# Editing a nanobody against a MarR family regulator

The target is a MarR family winged helix-turn-helix transcriptional regulator from Bacteroidales.

Target sequence, possibly a single domain: MDNEMISKMGFMMEQALGSMTSLLAAGFKAQGIDLPHSQYAVLRLLYTCNEPLTQIKIAEILKKDASAIKRTVDILERKGLVERKALNGRTNCVICTDKAFALKDAVTATANETLQMIFCDFTNEELKDFANILNRISESKNG

Starting nanobody, numbered sequentially like the target: DVQLQASGGGSVQAGGSLRLSCVASQNIFSRGFGGWYRQVPGSQRERVALIGFYRSNYAGSVEGRFTISRDNAKNSIYLQMNNLKPEDSAVYYCRALAEGKYWGQGTQVTVSS

Co-folded model of the target and the binder:
């Protein structure tokens, strides 16, 4: 593997992610749902997680800095989609409101349709290999 | 068990229009995606357009010229092809993606310069 090929892989991943996030946001907008990707990413995590999550934990899972997550949660709170509740004396968790749960089916269906349109022409083996590579990249750590 | 029947192909001059139709033997397009794909000899079958519940998606080469649509009452999808170019010449296949993946027979589109 030469250095030029490795450099292209980083750019290719950035472009693929940009395309995917743009299609997701456009899908929400077409359904009248104002949900830019950063906000969708937080809501998706909250919809799928069985336990309350702190902002720090959300930032860890999404691989984003804590201040970016705080700003996203502030926006979602102003939209009435999340609220902060005390987990203990000094730590708050972020939970979905009834308004967010009322949107869950539409948000999930729109996102699933968009992703199915992106991936429907790949074989199951291609998708399995791709998922494995993505997981290995995501679990990489610097010593 | 689900059968898809495509029709509407033919020969036209460049700049012309054709409308392809695909009729399903069951009410499948109301429960999933419809799609049109095309293939020239010696090449892989390529996506032209998809229609889902909330949006349609097009190949860049046909965007603005082709329109996919669905009529659930007739168990049908359509492809309106405008401003046709010689490079649009291919066998066109309809597809359904629902509880299974189904292909129609091809219909030939030939565009003369």
């Amino acid at each position: 593997m030469d250095n030029e090929m490795i450099s292209k892989m980083g750019f290719m991943m950035e472009q693929a992610l940009g395309s995917m996030t743009s299609l997701l946001a456009a899908g929400f907008k077409a359904q009248g749902i104002d949900l830019p990707h950063s906000q969708y990413a937080v809501l998706r995590l909250l919809y799928t997680c069985n336990e309350p999550l702190t902002q720090i934990k959300i930032a860890e899972i999404l691989k984003k800095d804590a201040s970016a997550i705080k700003r996203t949660v502030d926006i979602l709170e102003r939209k009435g989609l999340v609220e902060r509740k005390a987990l203990n004396g000094r730590t708050n968790c972020v939970i979905c409101t009834d308004k967010a749960f009322a949107l869950k089916d539409a948000v999930t269906a729109t996102a699933n349709e968009t992703l199915q349109m992106i991936f429907c022409d790949f074989t199951n083996e291609e998708l399995k290999d791709f998922a494995n590579i993505l997981n290995r990249i995501s679990e990489s750590k610097n010593g | 068990d689900v059968q898809l029947q495509a029709s509407g192909g033919g020969s036209v001059q460049a700049g012309g229009s054709l409308r392809l139709s695909c009729v399903a033997s069951q009410n499948i397009f109301s429960r999933g995606f419809g799609g049109w794909y095309r293939q020239v000899p010696g090449s892989q079958r390529e996506r032209v357009a998809l229609i889902g519940f909330y949006r349609s998606n097009y190949a860049g080469s046909v965007e603005g010229r082709f329109t996919i649509s669905r009529d659930n009452a007739k168990n049908s999808i359509y492809l309106q092809m405008n401003n046709l170019k010689p490079e649009d010449s291919a066998v066109y296949y309809c597809r359904a993606l629902a509880e299974g993946k189904y292909w129609g027979q091809g219909t030939q589109v030939t565009v003369s310069s």

All structures and outcomes here are computed, and none has been tested by experiment.

## G52K

The first mutant carries G52K in the binder's CDR2 and ranks far worse than the starting design. G52 only grazes target E113 and M117, and with lysine there is no reliable model of the complex. A long side chain may not fit where the loop approaches the target helix.

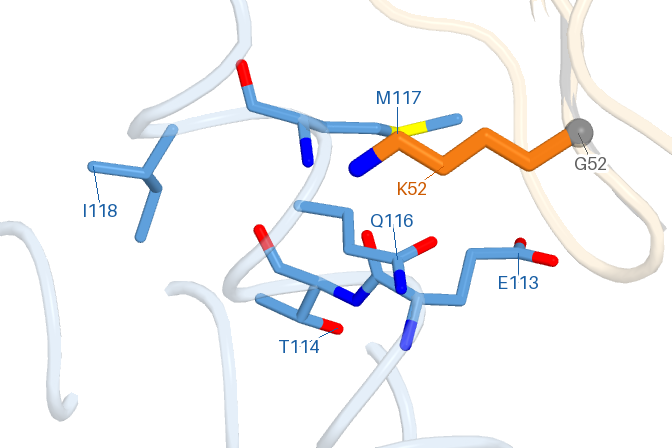
G52K laid onto the earlier pose, with the old residue gray, the new one orange and target residues, including E113 and M117, blue. Each close-up shows one of several predicted models, with close polar atoms joined by dashes; the discussion ignores those that don't recur across predictions.

## Y54P

Y54P, also in CDR2, brings a large predicted loss. Binder Y54 rests against target Q31, A109 and E113, and its backbone hydrogen-bonds to E113. The mutant cannot be placed with confidence, plausibly because proline removes both the aromatic ring and the backbone NH.

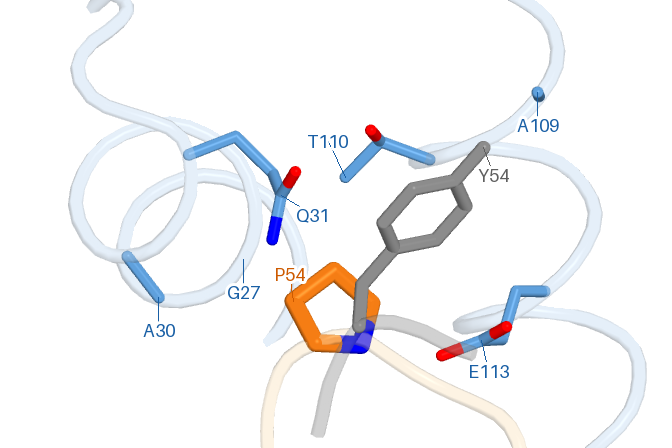
Y54P laid onto the earlier pose, near target Q31, A109 and E113.

## Y54N

With Y54N, the binder ranks worse than the start. Asparagine keeps the backbone NH, yet the binding geometry is uncertain. This suggests that the tyrosine's packing against target Q31, A109 and E113 matters in its own right.

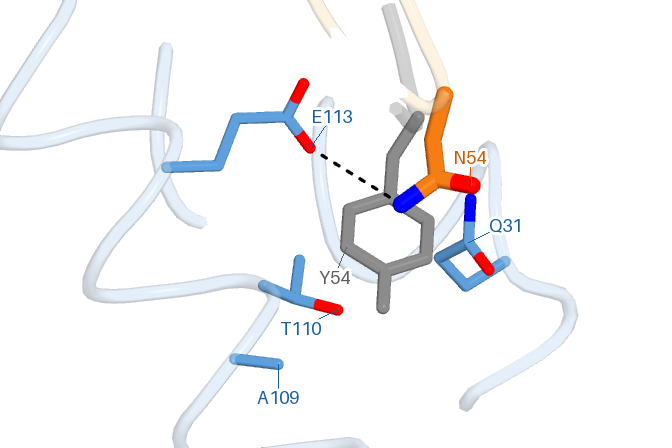
Y54N with target Q31, A109, T110 and E113.

## L97D and K101E

Together, the CDR3 edits L97D and K101E are expected to reduce affinity. Binder L97 lies against target C120, which K101 only brushes, and the mutant has no dependable pose. Lost hydrophobic contact or added negative charge near target D121 could be responsible, but the effects of the edits cannot be separated.

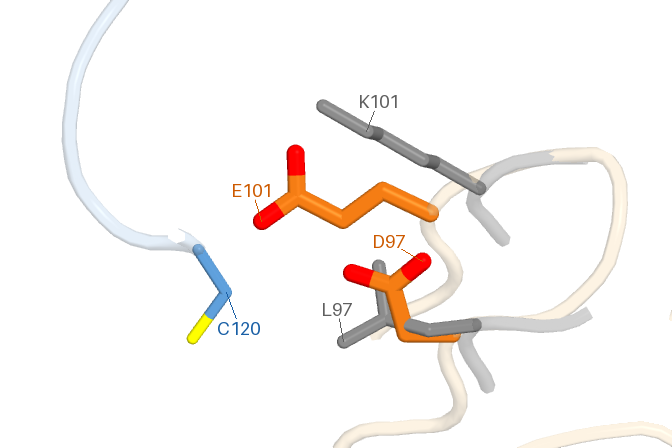
L97D and K101E with target C120.

## R55N

R55N in CDR2 gives a predicted gain and becomes the running best. Binder R55 hydrogen-bonds to the backbone of target L23, contacts M117 and bonds through its own backbone to E113. N55 keeps all of this, adds a hydrogen bond to target T114 and nestles against L23 and G27. Binder N57 also gains contact with target L23. The compact amide appears to suit this space between helical segments better than a long, charged arginine.

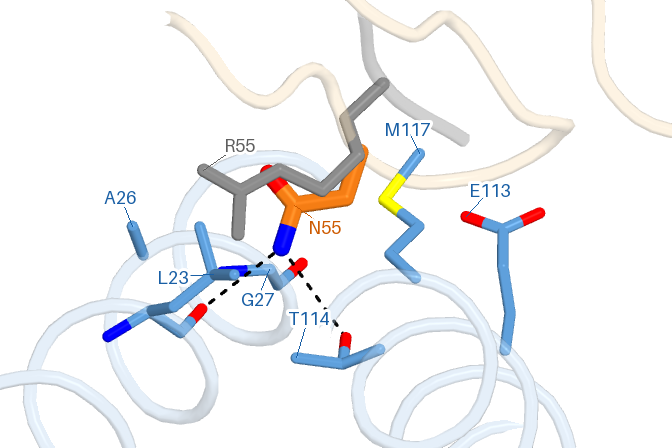
R55N with target L23, G27, E113, T114 and M117.

## L50W

Adding L50W in CDR2 to the R55N design is expected to reduce affinity sharply. Binder L50 makes a hydrophobic contact with target M117, whereas the tryptophan mutant finds no convincing placement. Tryptophan is also hydrophobic, so its bulk is the likelier problem.

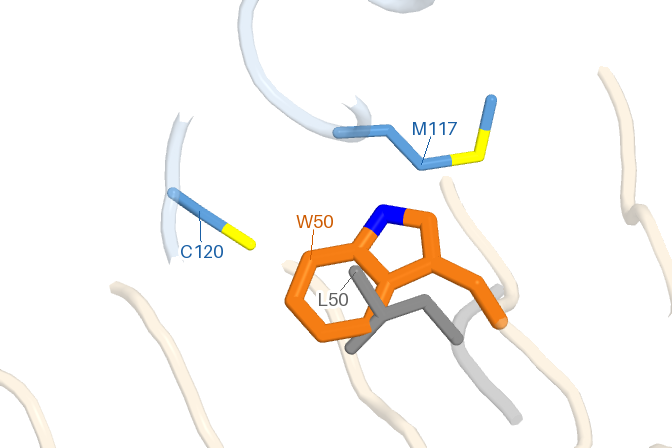
L50W with target M117 and C120.

## Y54W

The Y54W mutant ranks far below the running best. Binder Y54 now lies across target Q31, A109, T110 and E113, with its backbone bonded to E113. The tryptophan's contacts are too uncertain to read, but an aromatic ring alone seems insufficient here.

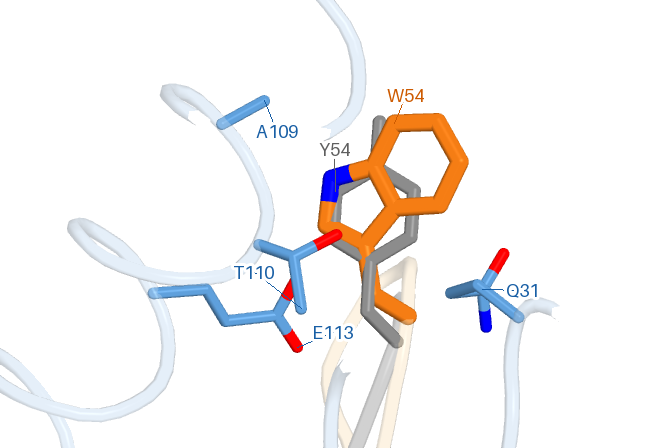
Y54W with target Q31, A109, T110 and E113.

## N57D

N57D in CDR2 is expected to enhance affinity, and it joins R55N in the running best. Binder N57 touches target L23 and M117, while D57 retains only the L23 contact. The edit adds a negative charge with little change in shape, and these contacts do not explain the gain.

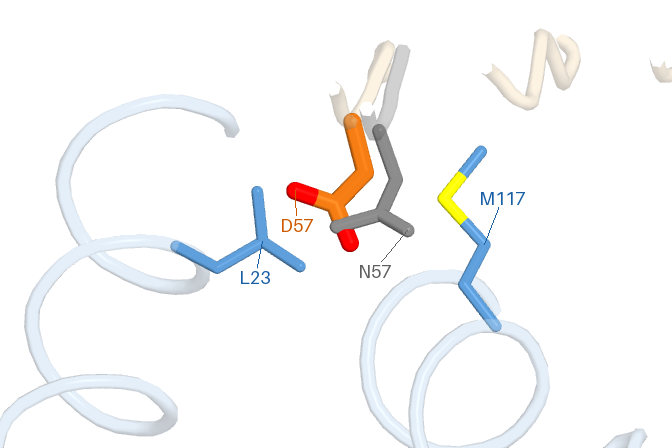
N57D with target L23 and M117.

## I28V

I28V in CDR1 leaves the ranking essentially unchanged and is not kept. Neither isoleucine nor valine makes steady contact with the target, so trimming this side chain probably has little bearing on the interface.

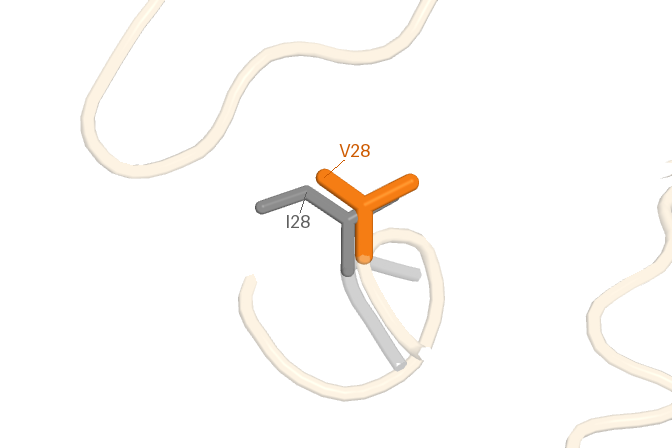
I28V, with no target residue close enough to be drawn.

## Y54W in the R55N, N57D design

Made in the updated running best, Y54W produces a large predicted loss. Binder Y54 forms backbone hydrogen bonds with target Q31 and E113 and packs against Q31, A109, T110 and E113. This time the mutant's contacts can be read: W54 keeps only the packing with Q31 and the backbone bond to E113. The larger ring apparently cannot settle where tyrosine does.

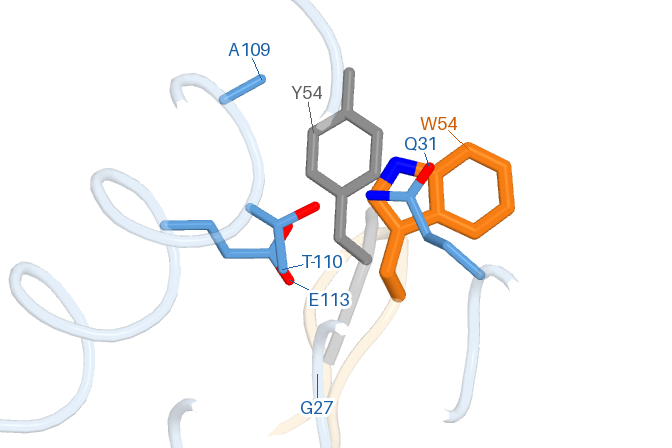
Y54W with target G27, Q31, A109, T110 and E113.

## Y54R and N55R

Pairing Y54R with the reversion N55R ranks far worse than the running best. Binder R54 preserves the tyrosine's contacts and adds a side-chain hydrogen bond to target Q31. Binder R55 keeps the asparagine's hydrogen bonds but trades packing against target G27 for E113 and T114, and binder D57 loses touch with target L23.

So much survives that the contacts hardly account for the size of the drop. Confining neighbouring, flexible cations may be costly, though neither edit can be blamed alone.

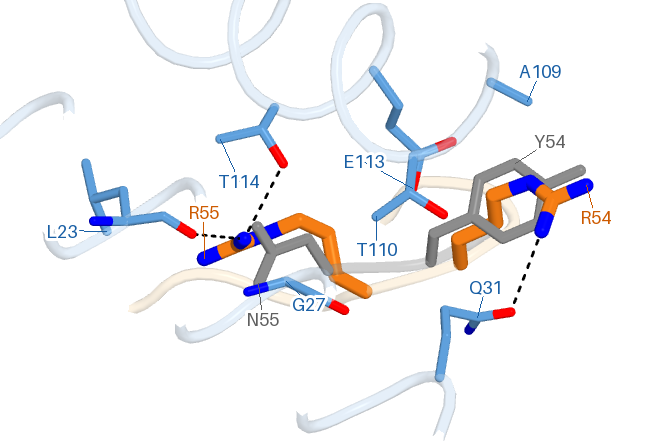
Y54R and N55R with target L23, G27, Q31, E113 and T114.

## Y54I

A large predicted loss follows from Y54I. The tyrosine's broad contact with target Q31, A109, T110 and E113 gives way to an uncertain pose. Isoleucine is hydrophobic, but its branched shape is probably a poor substitute for a flat ring.

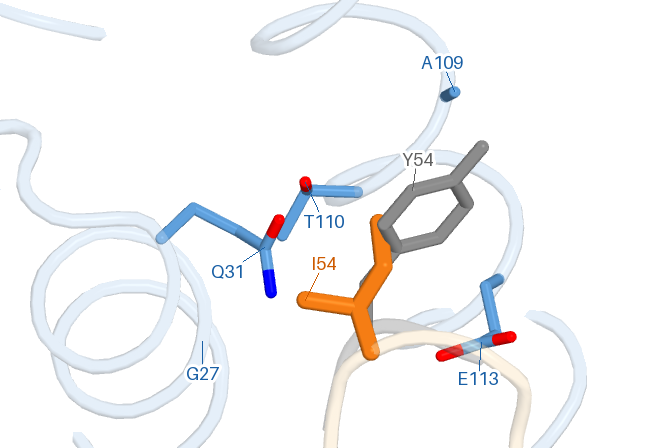
Y54I laid onto the earlier pose, near target Q31, A109, T110 and E113.

## G52K in the R55N, N57D design

In this background, G52K ranks far worse than the running best. Binder G52 still skims target E113 and M117, and the lysine mutant again lacks a trustworthy pose. The edits at binder positions 55 and 57 do not seem to have opened any room for it.

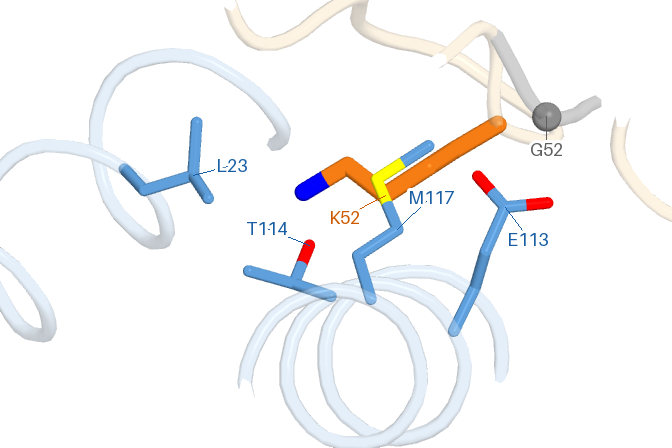
G52K laid onto the earlier pose, near target L23, E113, T114 and M117.

## G52E and F53Y

The combination of G52E and F53Y is expected to reduce affinity greatly. Binder F53 bonds to target E113 through its backbone, which tyrosine could in principle do too, but no reliable complex emerges. Glutamate in place of G52 might crowd target M117 or repel E113. Crowding would agree with G52K, although this mutant isolates neither edit.

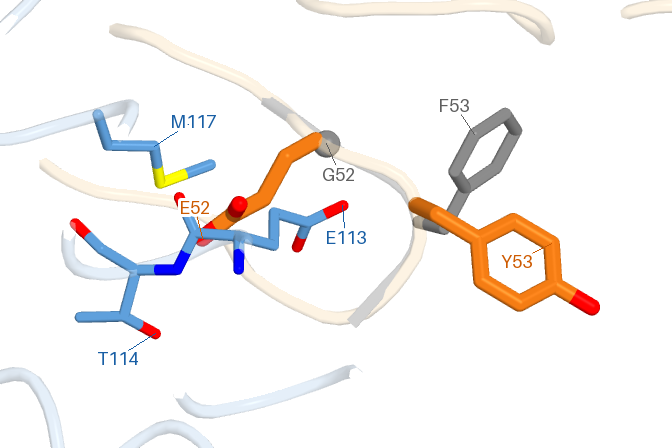
G52E and F53Y laid onto the earlier pose, near target E113, T114 and M117.

## L50I

L50I ranks about level with the running best, so leucine stays. Both side chains sit against target M117. Taken with L50W, this suggests that the position accepts a change in branching more readily than a large increase in size.

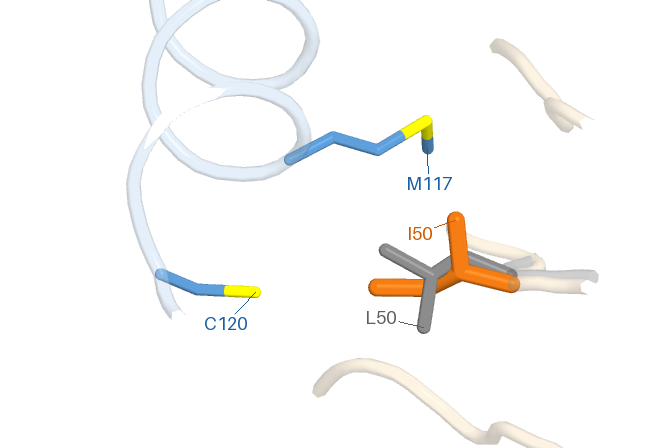
L50I with target M117 and C120.

## F53N and S56I

The mutant with F53N and S56I ranks better, and both CDR2 edits enter the running best. Binder N53 keeps the backbone bond that F53 makes to target E113. Binder S56 lightly brushes target L23 and M117, and I56 brushes only L23. Elsewhere, binder F33 gains contact with target C120 and loses it with E113.

A small shift in how the binder sits may contribute. The direct contacts offer no clear explanation, and the predicted gain belongs to the pair.

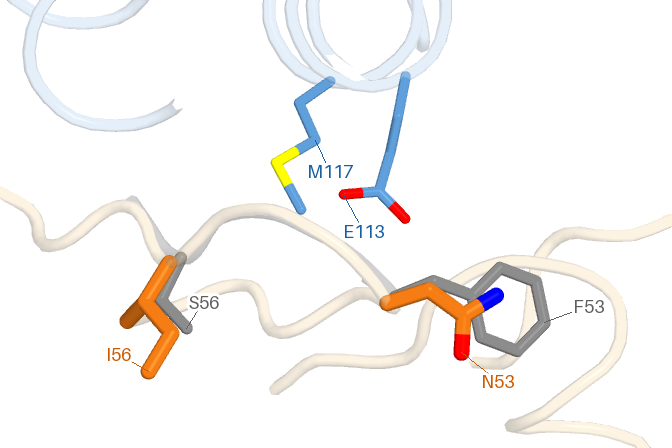
F53N and S56I with target E113 and M117.

## G52H

Against the new running best, G52H is a large predicted loss. Glycine's faint contact with target E113 and M117 is replaced by an unresolved binding geometry. As with lysine and glutamate, the likely cause is a lack of space or a loop conformation that depends on glycine.

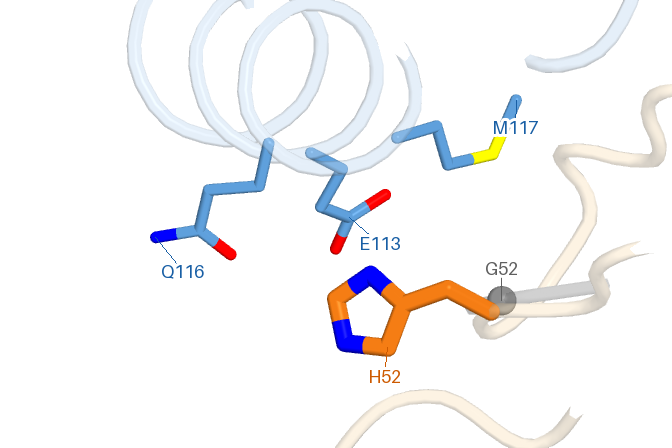
G52H with target E113, Q116 and M117.

## The design with F53N, R55N, S56I and N57D

The best design overall carries F53N, R55N, S56I and N57D, all in CDR2. It ranks far better than the start, and its interface is predicted with confidence.

Final sequence: DVQLQASGGGSVQAGGSLRLSCVASQNIFSRGFGGWYRQVPGSQRERVALIGNYNIDYAGSVEGRFTISRDNAKNSIYLQMNNLKPEDSAVYYCRALAEGKYWGQGTQVTVSS

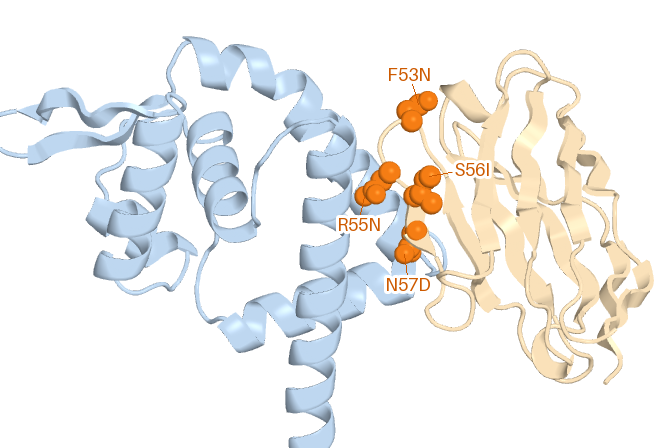
The final complex, with the target pale blue, the binder pale orange and the side chains changed by F53N, R55N, S56I and N57D as orange spheres.

## What this target wants from a binder

The predictions favor a CDR2 that lies close against the target helices, with the backbone of binder positions 53 to 55 hydrogen-bonded to target E113. Tyrosine at binder position 54 covers target Q31, A109, T110 and E113 and outranks every replacement tried. At position 55, asparagine is preferred to arginine, bonding to target T114 and the L23 backbone while fitting against G27. Binder D57 is favored too, as are N53 and I56 together, for less evident reasons.

Around this loop, a medium-sized aliphatic residue at binder position 50, leucine or isoleucine, suits target M117. Binder F33 covers target Q116, M117 and C120, and binder L97 also meets C120. Target D121 forms salt bridges with binder R47 and R95 and a hydrogen bond with binder Y37. F33, Y37, R47 and R95 are never edited, so their roles rest on modelled contacts alone.

The predictions argue against replacing binder G52 or Y54, placing a bulky ring at position 50, or making positions 97 and 101 acidic together. G52 carries a wider lesson: a residue that hardly contacts the target can still be among the least tolerant of change.